Researcher: A valine stands out in this site, in the target's C-terminal tail between two prolines and the closing Thr-Gly-Gly. The target is the molybdopterin synthase sulfur carrier subunit, and the binder is a nanobody, numbered sequentially rather than by an antibody scheme.

Target: MRILYFAWLRQRTGTGMEQVTLPEQVQTVGDLVEWLRTRSPGHARAFAELKTVRAAVNQTYVKLDHSVADGDEVAFFPPVTGG

Starting binder: DVQLVESGGGLVQPGGSLRLSCAASGFTFLILQMGWFRQAPGKEREFIGSIFVSSGVAFYAVSEKGRFTISRDNSKNTLYLQMNSLRPEDTAVYYCAASVEDDDYYVSYWGQGTLVTVSS

Here is the predicted structure of the unmutated complex.
């Protein structure tokens, strides 16, 4: 799986992109976020307030319950607006 | 400050195409992300998709993927929405938005909107 970080998520994680292999327990975007929070203090800070984070799977906006697989590209970014 | 002006709205037949523009002016170098929204009569504002200025990578709401394309001309500070295979359900006021600042707090700017009517 390729993970992309934009804007302040890129700054907090310290990277714009990382390649990962999903643990078996990670099946949704929400699971992925919880697992990513454990990777570093920067990742924990990036995902501290999920209401400020949006996700896309293969360039389509998704909710946290959306499925993920190792072949996916997942992006995390702030919303363009608060609404 | 950033100002956004949408244009290109109008009347189009079902199955037709339309390209919307959003010209940005003011402190445009502060813009990190731009996006398109729409609001149909009696409905809440709906997100269409967005683009990051630095990468040019666009992301789409699932309902609009495949018919709409978001692009940006950085040299003109202009955001585009190419709409194809238009349906009466696409009738709405279309809004451009931009986010600026990235110190964990962002400020959003909105255009005035441009009306798209899809009708035979």
């Amino acid at each position: 799986m390729r993970i992309l970080y934009f804007a302040w998520l890129r700054q907090r994680t310290g990277t714009g992109m990382e390649q990962v292999t999903l643990p078996e327990q990670v099946q949704t975007v929400g699971d992925l976020v919880e697992w990513l929070r454990t990777r570093s203090p920067g990742h924990a800070r990036a995902f501290a307030e999920l209401k400020t984070v949006r996700a896309a799977v293969n360039q389509t906006y998704v909710k946290l319950d959306h499925s993920v697989a190792d072949g996916d590209e997942v992006a995390f970014f702030p919303p363009v607006t608060g609404g | 400050d950033v100002q956004l002006v949408e244009s290109g709205g109008g009347l189009v037949q079902p199955g037709g195409s339309l390209r919307l523009s959003c010209a940005a002016s003011g402190f445009t170098f502060l813009i990190l992300q731009m996006g398109w929204f729409r609001q149909a009569p009696g409905k809440e504002r709906e997100f269409i998709g967005s683009i990051f200025v630095s990468s040019g990578v666009a992301f789409y709401a699932v309902s609009e993927k495949g018919r709409f394309t978001i692009s940006r001309d950085n040299s003109k500070n202009t955001l585009y929405l190419q709409m194809n295979s238009l349906r009466p359900e696409d009738t709405a006021v279309y809004y451009c938005a931009a986010s600026v600042e990235d110190d964990d707090y962002y400020v959003s700017y909105w255009g005035q909107g441009t009306l798209v009517t899809v009708s035979s």

Modeller: Every structure and binding effect here is a computational prediction, with nothing measured. That valine, target Val80, lies against binder Gln33, Phe37 and Ser99. Nearby, CDR2 covers an aromatic patch formed by target Phe6, Tyr61 and Phe77.

Researcher: Binder Phe59 in CDR2 rests against target Phe6, Ala56, Gln59, Tyr61, Ala75 and Phe77. Does F59V make the binder stickier?

Modeller: No, it is predicted to be far less sticky. Valine reaches only target Ala56, Gln59 and Phe77, and binder Ser50 loses its hydrogen bond to target Tyr61. Valine probably cannot fill the space the ring occupies.

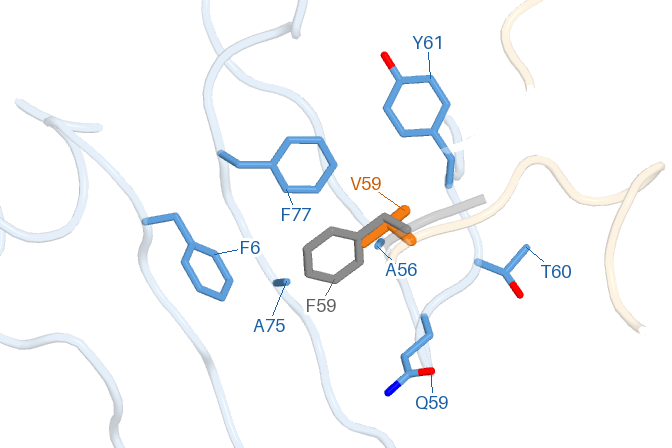
F59V, with the old side chain gray, the new one orange, and target residues including Phe6, Tyr61 and Phe77 blue. Throughout, dashed lines are the polar contacts of just the one model drawn; the text follows the consensus of the predictions, so the two can differ.

Researcher: Binder Gln33 in CDR1 hydrogen-bonds to the target's Pro78 backbone and touches its Val80. Does the Q33W mutant outperform the running best?

Modeller: No, it is predicted to underperform badly. No reliable bound arrangement emerges, so I can only infer that the rigid indole fits poorly where a slender amide meets the tail.

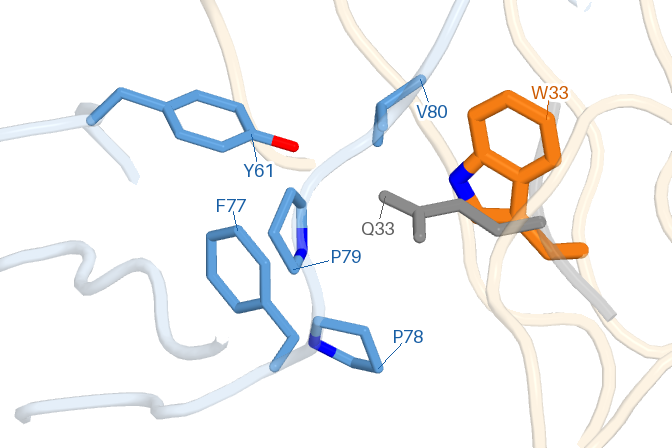
Q33W beside target Pro78, Pro79 and Val80.

Researcher: In CDR2, binder Ser55 grazes target Phe6, and binder Ala58 grazes target Gln59. How would you describe the impact of S55D+A58T?

Modeller: Strongly negative, by prediction. The binder's placement becomes uncertain, and the light original contacts do not explain why. Either mutation could be responsible.

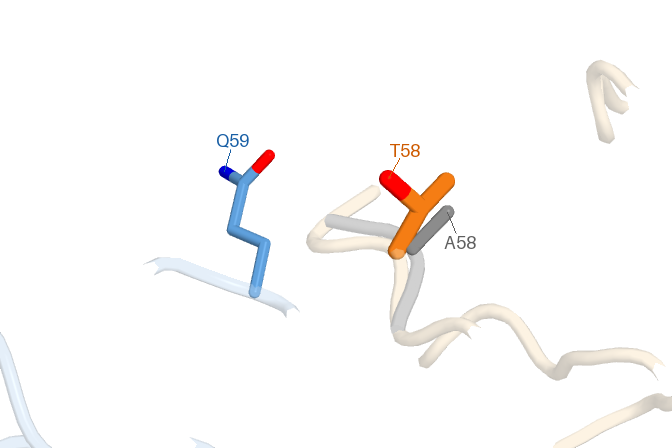
A58T near target Gln59, with the mutant laid onto the earlier design's pose.

Researcher: Binder Ser99 in CDR3 touches target Val80. Does S99M make the binder stickier?

Modeller: No, it is modelled as about equally sticky. Methionine keeps that contact and reaches target Pro78 too. There seems to be room for a longer side chain, but with no clear gain, serine stays.

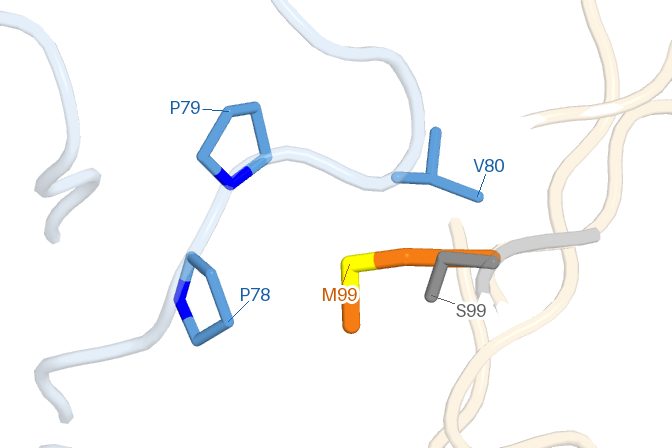
S99M beside target Pro78, Pro79 and Val80.

Researcher: Back at binder Gln33, which bonds to the target's Pro78 backbone, does Q33E outperform the running best?

Modeller: No, predicted binding is far weaker, with no dependable pose. Glutamate has nearly the same shape, but it adds a charge and cannot donate a hydrogen bond, which probably makes it a poor partner for a backbone carbonyl.

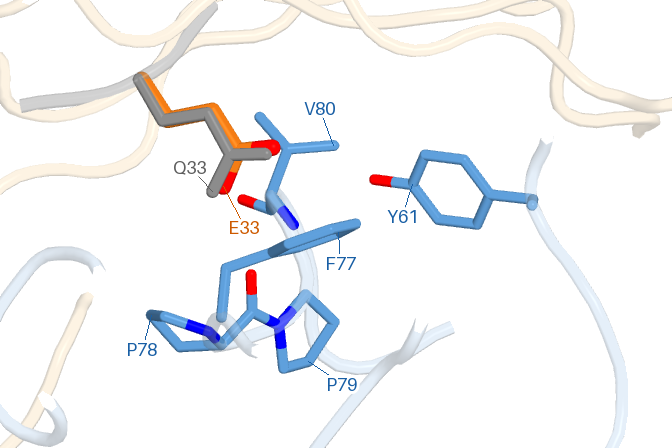
Q33E near target Pro78 and Val80, with the mutant laid onto the earlier design's pose.

Researcher: Binder Ser108 in CDR3 hydrogen-bonds to the target's Val80 backbone and touches its Thr81. What is the impact of S108I?

Modeller: Very negative, the prediction says, and the complex is left ill-defined. Isoleucine has no hydroxyl for that bond, and its branched bulk may crowd the tail.

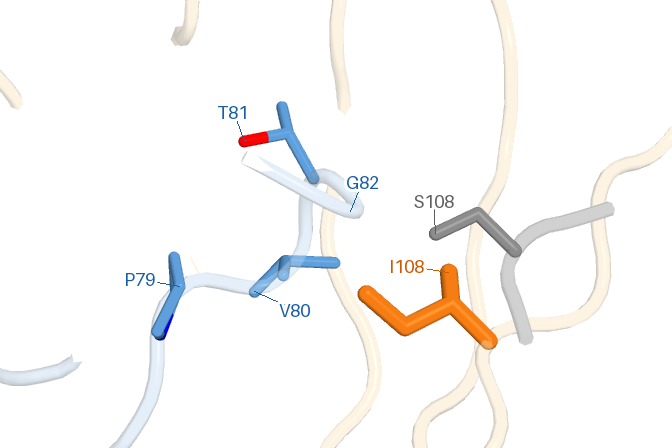
S108I beside target Val80 and Thr81.

Researcher: Binder Phe59 spans the target's aromatic patch. Does F59W make the binder stickier?

Modeller: No, it is computed to be much less sticky. Tryptophan touches the same target residues, and binder Phe52 even gains target Ala7, so the contacts do not explain the loss. Taken with valine, this suggests a site particular about shape.

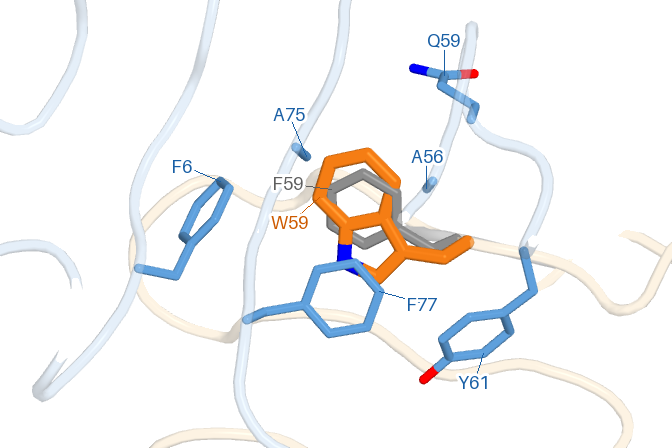
F59W among target Phe6, Ala56, Tyr61 and Phe77.

Researcher: Binder Phe52 in CDR2 leans on target Phe6 and Phe77. Does F52Y outperform the running best?

Modeller: No, it is expected to underperform by a wide margin, and its placement is unreliable. The only addition is a hydroxyl, which may lack a partner in these nonpolar surroundings.

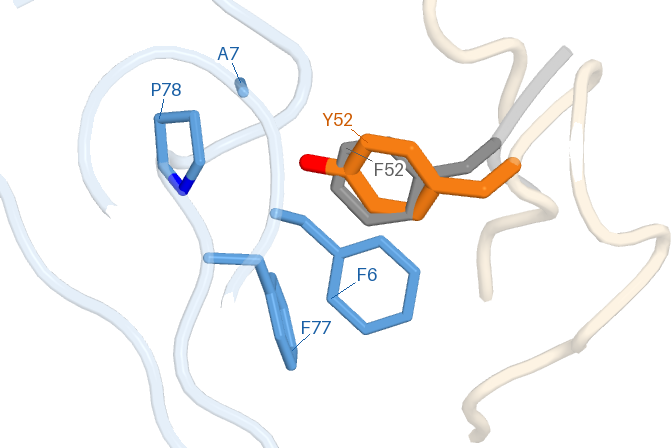
F52Y beside target Phe6, Ala7, Phe77 and Pro78.

Researcher: Binder Gly35 in CDR1 brushes target Val80, while binder Tyr106 in CDR3 lies against target Pro79. How would you describe G35N+Y106G?

Modeller: Strongly negative for predicted binding, with no clear pose. Asparagine may crowd the tail, while glycine removes a ring and may loosen CDR3. Their effects cannot be separated.

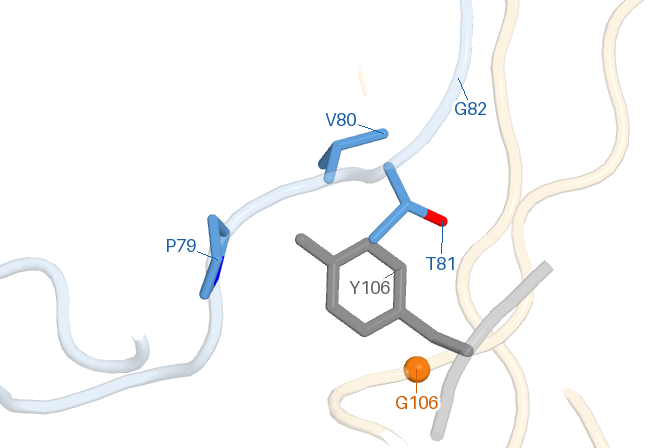
Y106G near the target tail from Pro79 to Gly82.

Researcher: Binder Gln33 contacts target Pro78 and Val80, and binder Ala97 in CDR3 just reaches target Val80 and Thr81. Does Q33Y+A97H make the binder stickier?

Modeller: No, far less sticky in the prediction, which settles on no convincing complex. The rings may overfill the space around the tail, and the glutamine amide is gone, but neither mutation can be singled out.

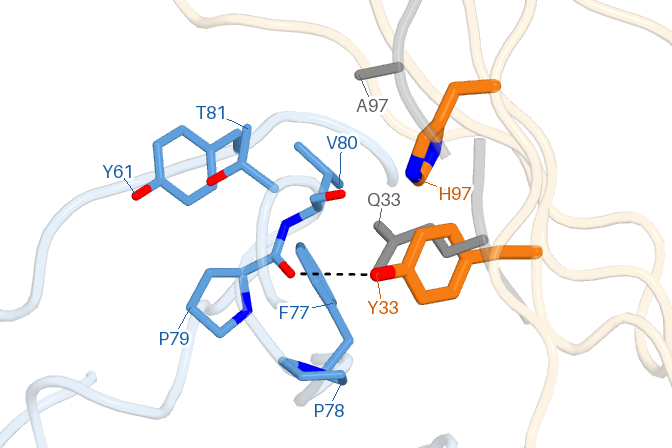
Q33Y+A97H around target Pro78, Val80 and Thr81.

Researcher: F59I replaces the binder ring lying on target Phe6, Tyr61 and Phe77. Does this mutant outperform the running best?

Modeller: No, it is predicted to underperform severely, and its contacts are uncertain. Valine, tryptophan and isoleucine all lose here, so hydrophobicity alone seems insufficient. The flat shape and size of phenylalanine probably both matter.

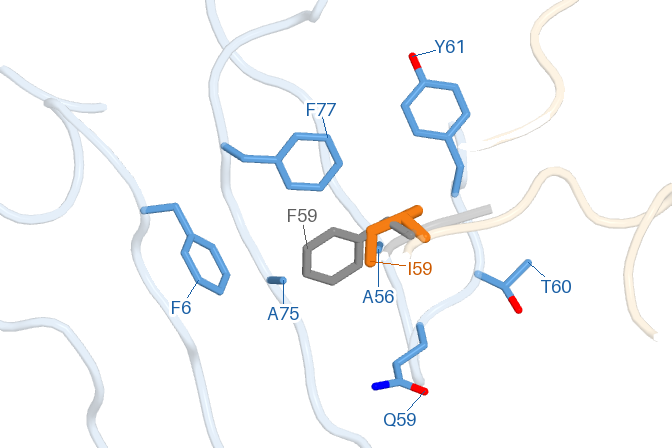
F59I facing target Phe6, Tyr61 and Phe77.

Researcher: Binder Ser50 in CDR2 hydrogen-bonds to target Tyr61. What impact does S50R have?

Modeller: Negative, by prediction. Arginine keeps that bond, touches target Phe77 and Val80, and bonds to the target's Pro78 backbone. However, the binder shifts, and despite some gains elsewhere, its Gln33 and Ser99 lose their hold on the tail. Arginine may be displacing a better-suited partner. The starting design remains the running best.

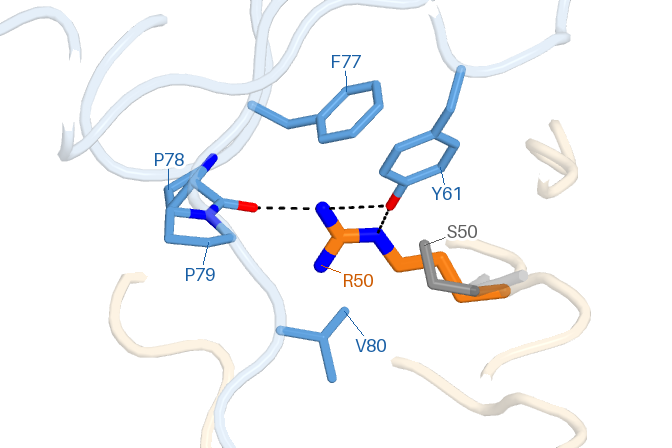
S50R near target Tyr61, Phe77, Pro78 and Val80.

Researcher: Binder Leu32 in CDR1 has no consistent contact with the target. Does L32D make the binder stickier?

Modeller: Yes, it is predicted to be stickier, and L32D is carried forward. Aspartate only skims target Ala7, but binder Glu101 gains a hydrogen bond to the target's Trp8 backbone. Binder Phe37 and Ser99 lose their packing against target Thr81 and Val80, respectively. The benefit may be indirect, through how the loops settle.

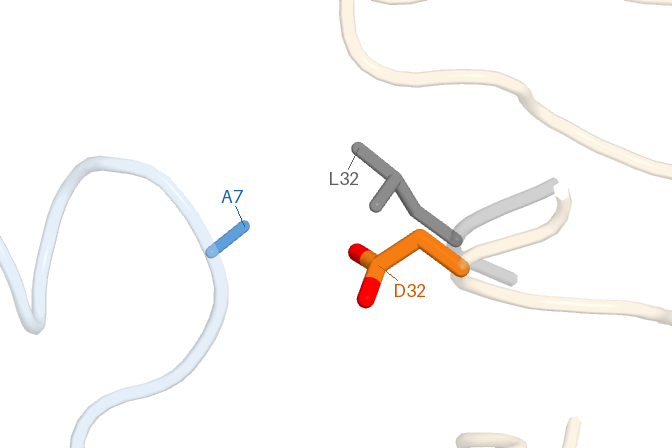
L32D near target Ala7.

Researcher: In CDR2, binder Ser55 and Val57 lightly touch target Phe6 and Gln59, respectively. Does S55E+V57I outperform the running best?

Modeller: Yes, it is predicted to outperform, and both mutations stay. Both new side chains meet target Phe6, and the glutamate forms a salt bridge with target Arg10. Binder Phe37, Phe47 and Tyr105 also gain tail contacts. Charge pairing and fuller coverage of the ring plausibly help, though neither mutation is isolated. The earlier aspartate at binder position 55 is shorter, but it comes paired with A58T, which clouds the comparison.

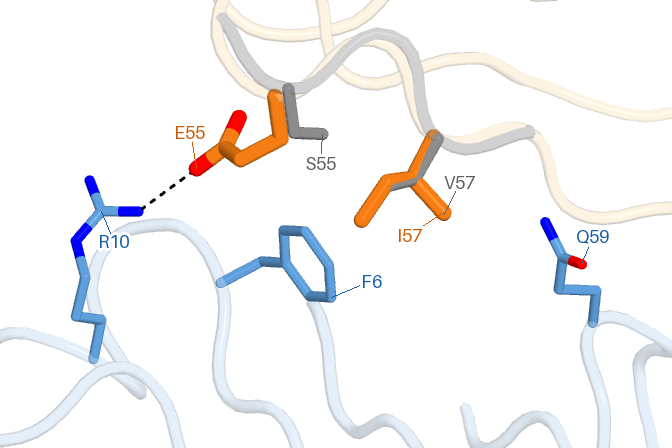
S55E+V57I beside target Phe6, Arg10 and Gln59.

Researcher: Binder Phe52 touches target Phe6 and Phe77, and binder Ser99 now hydrogen-bonds to the target's Val80 backbone. How would you describe the impact of F52W+S99R?

Modeller: Positive for predicted binding, so both join the running best. Tryptophan keeps the aromatic contacts and adds target Ala7 and Pro78, while arginine lies along target Pro78 and Val80. Binder Tyr106 gains contacts with target Thr81 and Gly82, including a bond to the threonine's backbone. Binder Glu101 and Asp104 lose interactions with target Trp8, and binder Phe47 leaves target Val80.

The indole may supply useful nonpolar surface that tyrosine's hydroxyl cannot. Methionine at binder position 99 makes similar contacts to arginine without benefit, but in an earlier design, so the credit stays with the pair.

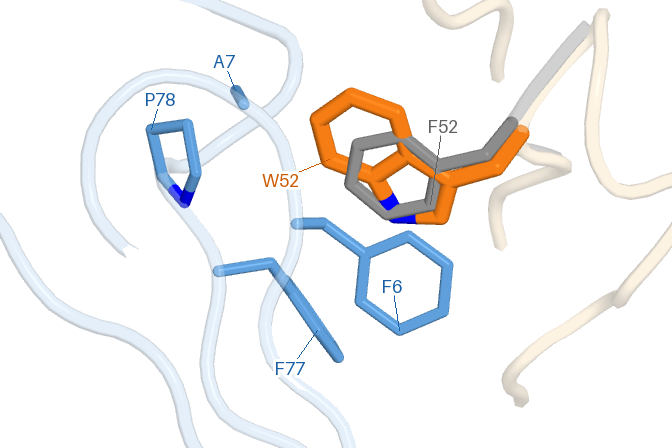
F52W beside target Phe6, Ala7, Phe77 and Pro78.

Researcher: Binder Ala97 makes only glancing contact with target Val80 and Thr81. Does A97G make the binder stickier?

Modeller: No, it is modelled as far less sticky. Glycine has no lasting target contact, and binder Tyr106 loses its bond to the target's Thr81 backbone. The methyl group may fill a small gap or steady the base of CDR3.

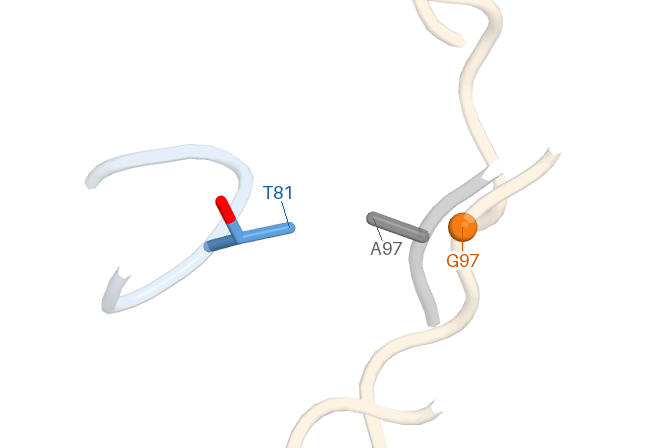
A97G near target Thr81.

Researcher: Binder Ile57 sits against target Phe6. Does I57W outperform the running best?

Modeller: No, it is predicted to underperform. Tryptophan keeps that contact and adds target Leu4 and Glu73, so the contacts give no clear reason. Touching more residues need not mean fitting better.

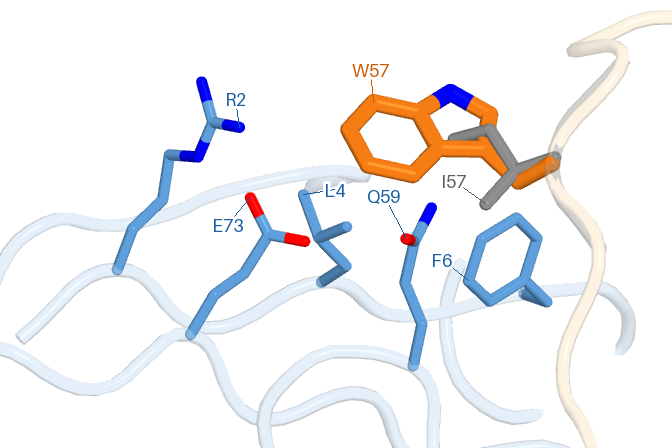
I57W near target Leu4, Phe6 and Glu73.

Researcher: Binder Gln33 still holds target Pro78 and Val80, and binder Glu101 in CDR3 now only brushes target Ala7 and Trp8. What is the impact of Q33R+E101D?

Modeller: Strongly negative, as computed. Arginine bonds to the target backbone at Pro78 and Pro79, while aspartate makes no stable contact. The binder shifts, its Phe37 loses target Val80 and Thr81, and its Arg99 loses target Pro78. The longer arginine may unseat the tail, though E101D could contribute.

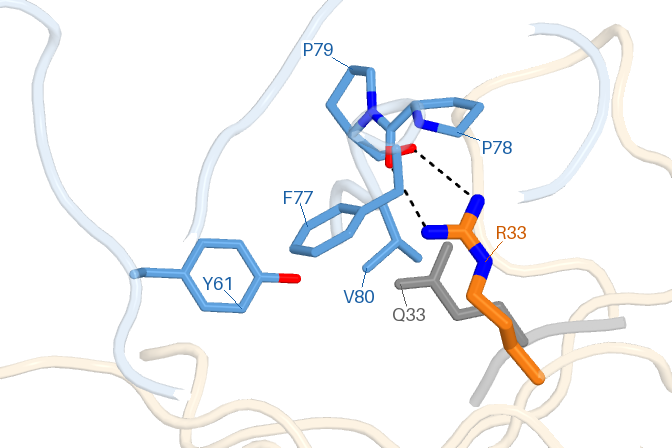
Q33R beside target Pro78, Pro79 and Val80.

Researcher: Which design is best overall?

Modeller: The one carrying L32D+F52W+S55E+V57I+S99R. It is predicted to bind far better than the start, with a confidently modelled interface.

Final binder: DVQLVESGGGLVQPGGSLRLSCAASGFTFLIDQMGWFRQAPGKEREFIGSIWVSEGIAFYAVSEKGRFTISRDNSKNTLYLQMNSLRPEDTAVYYCAARVEDDDYYVSYWGQGTLVTVSS

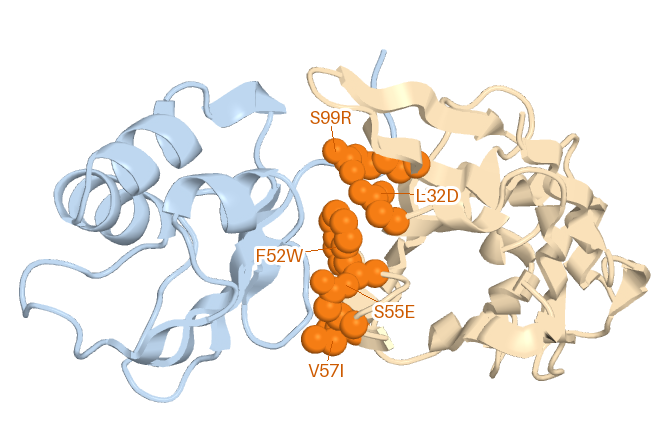
The whole final complex, with the target pale blue, the binder pale orange, and side chains that differ from the start as orange spheres.

Researcher: What does this target want from a binder?

Modeller: On the aromatic patch, the predictions favor binder Phe59, flanked by Trp52 and Ile57, with binder Glu55 reaching target Arg10. A small binder Ser50 bonds to target Tyr61, and the binder's framework Tyr60 pairs backbone to backbone with target Gln59 and Tyr61.

Along the target's tail, they favor the binder's neutral Gln33 amide, Ser108 hydroxyl and small Ala97, with its Phe37, Tyr106, Trp110 and long Arg99 providing packing. At the edge, they prefer aspartate to leucine at binder position 32. Binder Trp52 with Arg99, and Glu55 with Ile57, are supported only as pairs.

The predictions argue against replacing binder Gln33 or Phe59, adding bulk at its positions 50 or 108, and placing tyrosine at 52, tryptophan at 57 or glycine at 97. They favor extra contacts only when the existing hold on the tail and the aromatic patch survives.